The starting design is a helical minibinder of 77 residues that sits against the KH-like domain of the GTPase Der from Bacillus thuringiensis. All structures and effects described here are computed predictions, and real binding may differ.

Target sequence: IRIQTNVLNDVIMDAVAMNPTPTHNGSRLKIFYATQVAVKPPTFVVFVNDPELLHFSYERFLKNRLRESFGFVGTPIHIIARARD

Starting design: SRAAELMREYRRLLRAAETDEGVGVDEIADLLVRIMRASEDGAEARRAFNLLDRFGEQSGGPDVRDEIAMRVLERTR

Binder helix 3 rests F49 on target T5, Y33, T35 and F47, while M36 in helix 2 meets the same two aromatic rings. Helix 4 runs across the target's strands, from R2 at one end to R82 at the other. The binder loop after helix 2 hydrogen-bonds to target R84.

## Mutant 1: E40D

In the E40D variant, the predicted interaction with the target is preserved. This loop residue bonds to target R84 through its backbone, which the shorter aspartate does too. The starting design remains the running best.

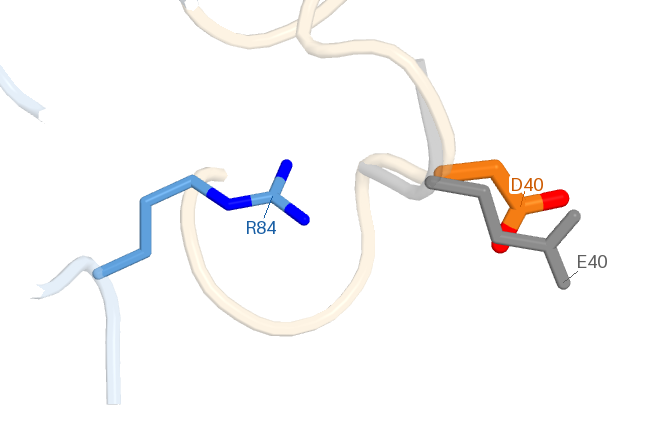
E40D beside target R84, with the old side chain gray, the new one orange and the target residue blue. Each close-up shows one of several predicted models, with close polar atoms joined by dashes; the text goes by what most predictions agree on, which may be fewer bonds.

## Mutant 2: R46Y

The sequence containing R46Y is predicted to bind more tightly. Arginine at this helix 3 position touches only target N9, whereas tyrosine also lies against T5, N6 and Y33. Broader packing may help, as may simply removing a long, charged side chain. R46Y is carried forward.

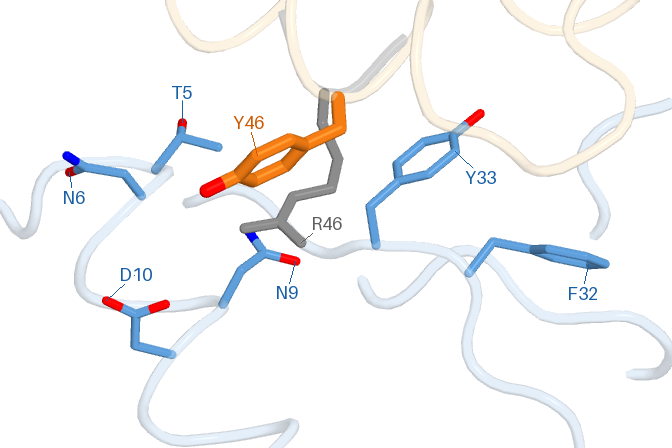
R46Y among target T5, N6, N9 and Y33.

## Mutant 3: A45G and L73A

Once A45G and L73A are made, the binder is expected to grip slightly more tightly than the running best. In helix 3, glycine gives up most of alanine's contact with target Y33. In helix 4, A73 keeps target V45 but leaves I80 and R82. Binder R37 and R77 gain hydrogen bonds to the backbone of the target's tail, so smaller side chains may let the binder settle differently. Both substitutions are kept, though neither can be credited alone.

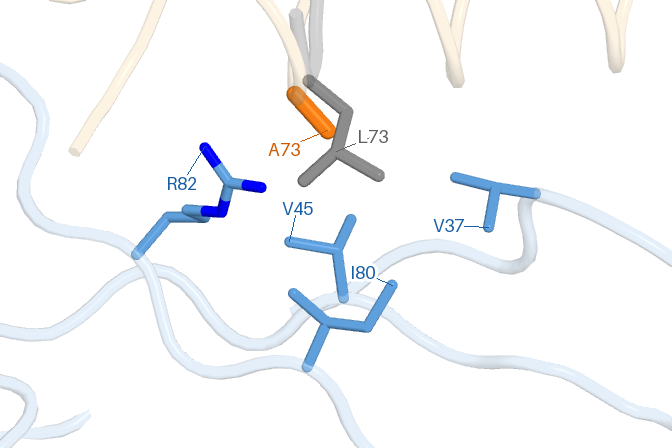
L73A facing target V37, V45, I80 and R82.

## Mutant 4: N50T and E74Y

The modeled complex suggests that N50T with E74Y leaves binding essentially unchanged. In helix 3, T50 packs against target T5 but lacks asparagine's hydrogen bond to the N6 backbone. In helix 4, Y74 only grazes target R82, where glutamate has no lasting contact. Neither is kept.

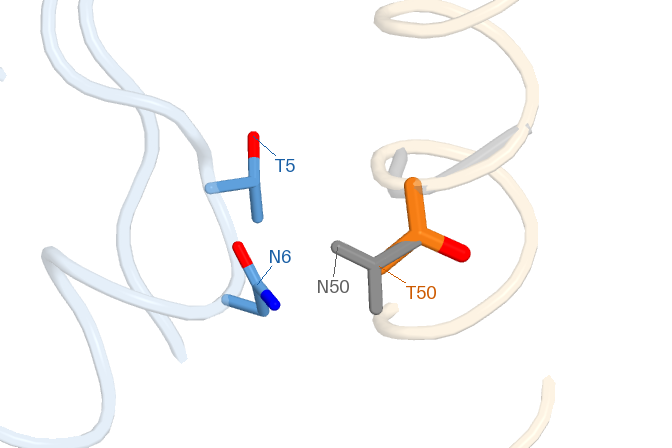
N50T beside target T5 and N6.

## Mutant 5: S39A

The model suggests that S39A leaves affinity about where it was. Position 39 loses its backbone hydrogen bond to target R84, but binder D41 gains one, which may compensate. The running best stands.

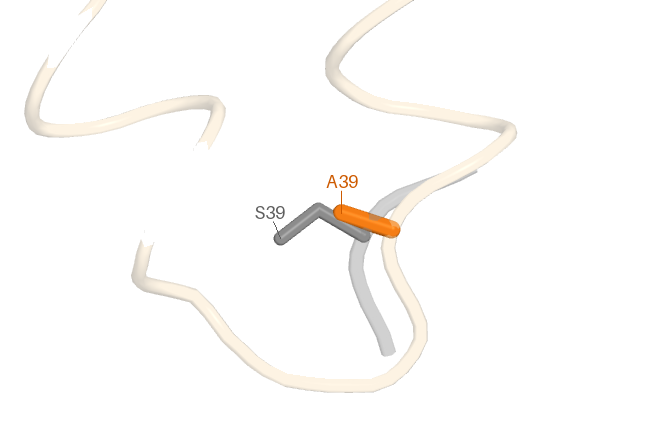
S39A, with no target residue near enough to be drawn.

## Mutant 6: P62E and D66M

In the variant with P62E and D66M, both in helix 4, the computed interaction is maintained. Methionine gives up aspartate's salt bridge to target R2 and spreads over R2, Q36, V37 and A38. Binder E62, replacing a proline that only packs there, forms a salt bridge to target R2, as does binder D53. The charge pairing thus appears to relocate. Neither substitution is retained.

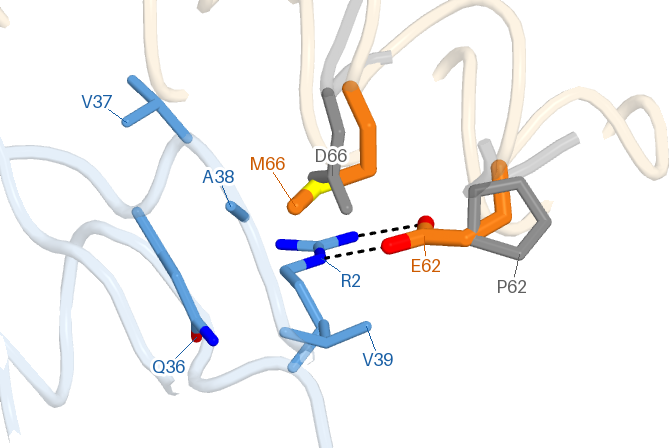
P62E and D66M near target R2, Q36, V37 and A38.

## Mutant 7: S39D

The sequence containing S39D is predicted to bind slightly more tightly. The backbone hydrogen bond to target R84 persists, and no new contact explains the gain. A negative charge near that arginine could help, although no salt bridge appears. S39D joins the running best.

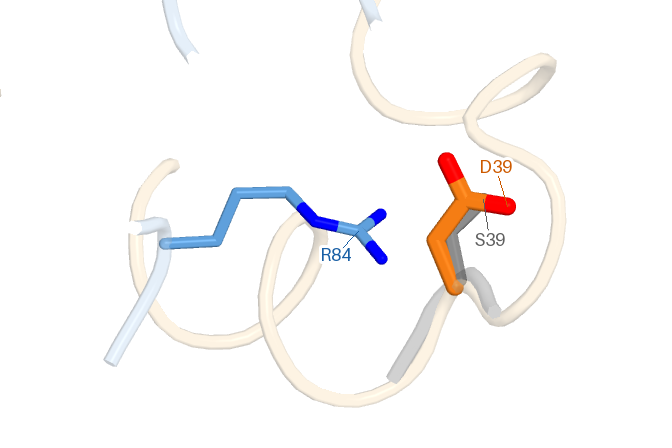
S39D beside target R84.

## Mutant 8: D66W

Once D66W is made, the binder is expected to grip far more loosely. Tryptophan covers target R2 and Q36 through V39, but the salt bridges to R2 from binder D66 and D63 both disappear, as do the hydrogen bonds from binder R37 to the target's tail. Since methionine is tolerated here alongside E62, the likely causes are the ring's bulk, uncompensated loss of charge pairing, or both. D66 stays.

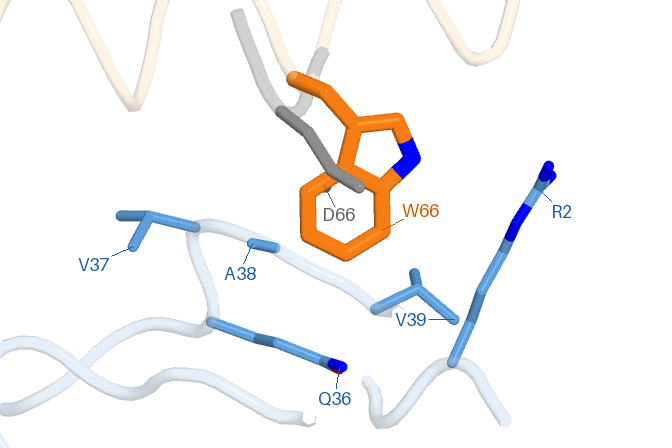
D66W against target R2 and Q36 through V39.

## Mutant 9: P62L

The modeled complex suggests that P62L, versus the running best, makes little difference to binding. Leucine leans on target R2 as proline does, so the ring seems dispensable. The substitution is set aside.

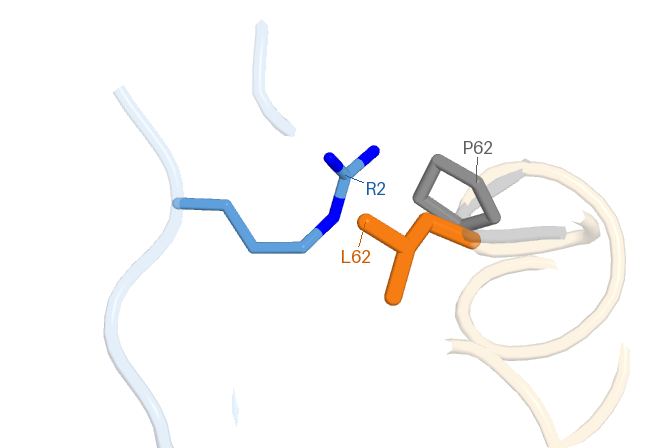
P62L beside target R2.

## Mutant 10: D39S and D63E

The model suggests that D39S with D63E leaves affinity roughly level. The restored serine keeps the backbone bond to target R84, while E63 in helix 4 loses aspartate's salt bridge to target R2. Neither that bridge nor the charge at position 39 therefore seems essential. The running best keeps both aspartates.

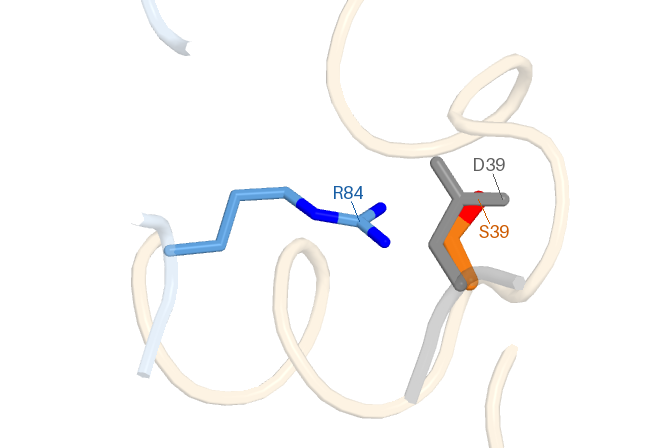
D39S beside target R84.

## Mutant 11: P62G and M70L

In the variant with P62G and M70L, the predicted interaction holds steady. Glycine nearly loses touch with target R2, while leucine takes over methionine's hydrophobic contact with target V37. Neither is carried forward.

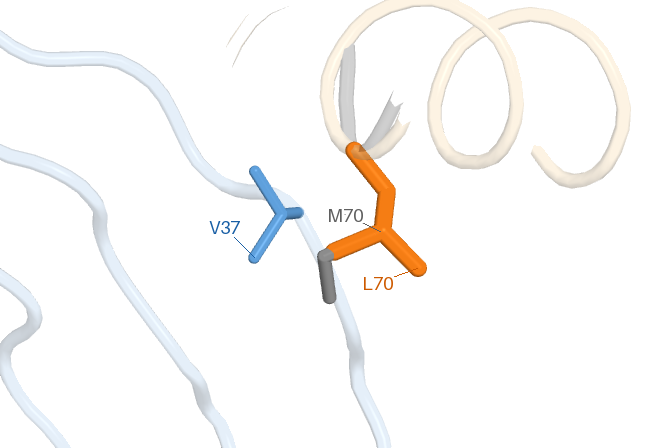
M70L against target V37.

## Mutant 12: Y46Q

The sequence containing Y46Q is predicted to bind about as tightly as the running best. Glutamine keeps target N9 and Y33 but lets go of T5 and N6. Tyrosine's advantage over arginine may therefore come from reaching Y33 or shedding the positive charge, with no need for a ring. Y46 stays.

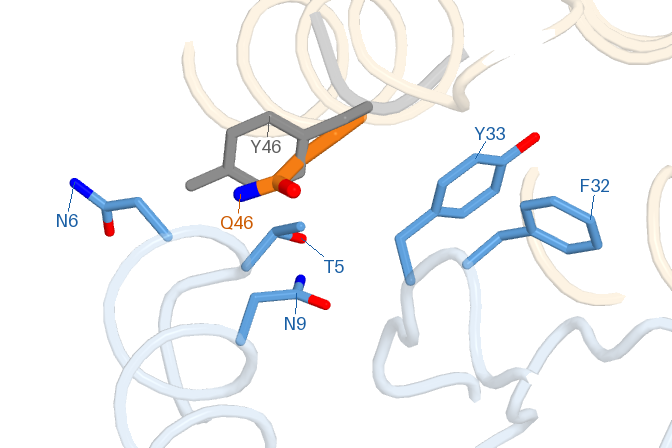
Y46Q near target T5, N6, N9 and Y33.

## Mutant 13: Y46F

Once Y46F is made, the binder is expected to grip much as before. Phenylalanine meets target T5, N6, N9 and Y33 just as tyrosine does, implying that the hydroxyl adds little. The running best is unchanged.

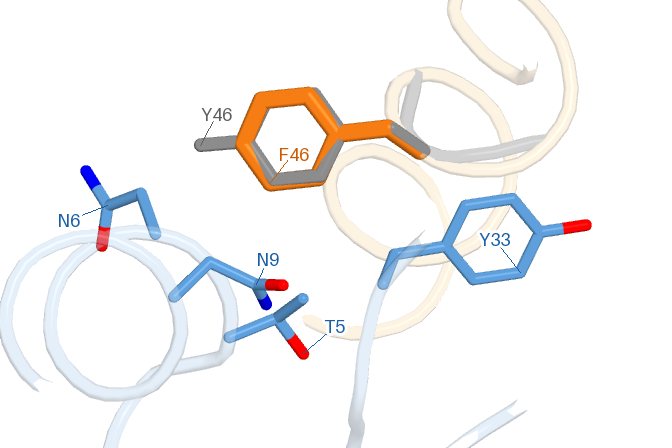
Y46F among target T5, N6, N9 and Y33.

## Mutant 14: A69M

The modeled complex suggests that A69M greatly loosens binding. Alanine in helix 4 only brushes target T35, Q36 and V37. Methionine presses on T35, while binder F49 loses that residue and binder Y46 loses target T5. The longer side chain probably crowds a close fit and disturbs helix 3. A69 stays.

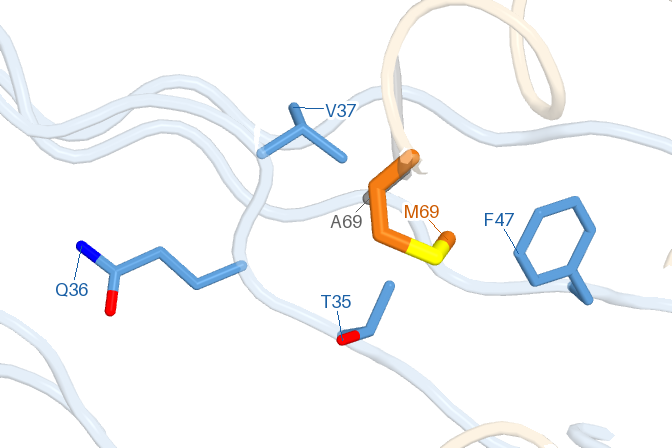
A69M near target T35, Q36, V37 and F47.

## What the target favors

The best design overall is mutant 7, carrying S39D, A45G, R46Y and L73A. It is predicted to bind far better than the starting design, and its interface is modeled with confidence.

Final design: SRAAELMREYRRLLRAAETDEGVGVDEIADLLVRIMRADEDGAEGYRAFNLLDRFGEQSGGPDVRDEIAMRVAERTR

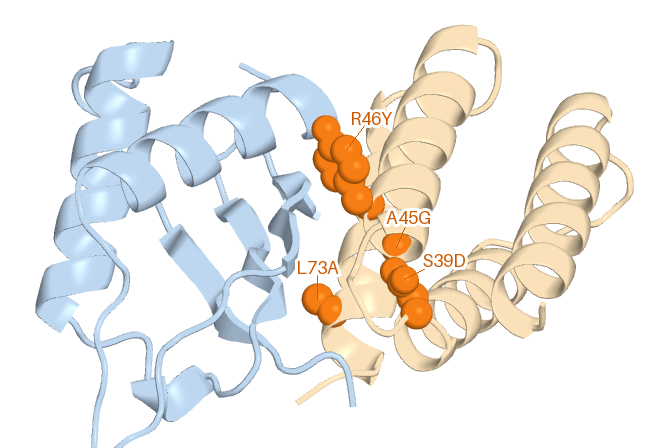
The final complex, with the target pale blue, the binder pale orange and the changed side chains as orange spheres.

The predictions favor a hydrophobic center, with binder M36 and F49 on target Y33 and F47. Around it, binder N50, D53, E57 and R65 hydrogen-bond to the target's Q4 to N6 segment, and binder R37, D39 and E40 hold its tail. Several of these positions are never varied, so their roles rest on modeled contacts alone.

On the binder, position 46 does best with an uncharged side chain that reaches target Y33, whether tyrosine, phenylalanine or glutamine. Small residues at 45 and 73, taken together, bring a slight predicted gain, as does aspartate at 39. Helix 4 appears to need an acidic partner for target R2, while position 62 accepts varied side chains. The changes to avoid are methionine at 69 and tryptophan at 66: each adds packing of its own, yet costs contacts elsewhere and sharply lowers predicted affinity.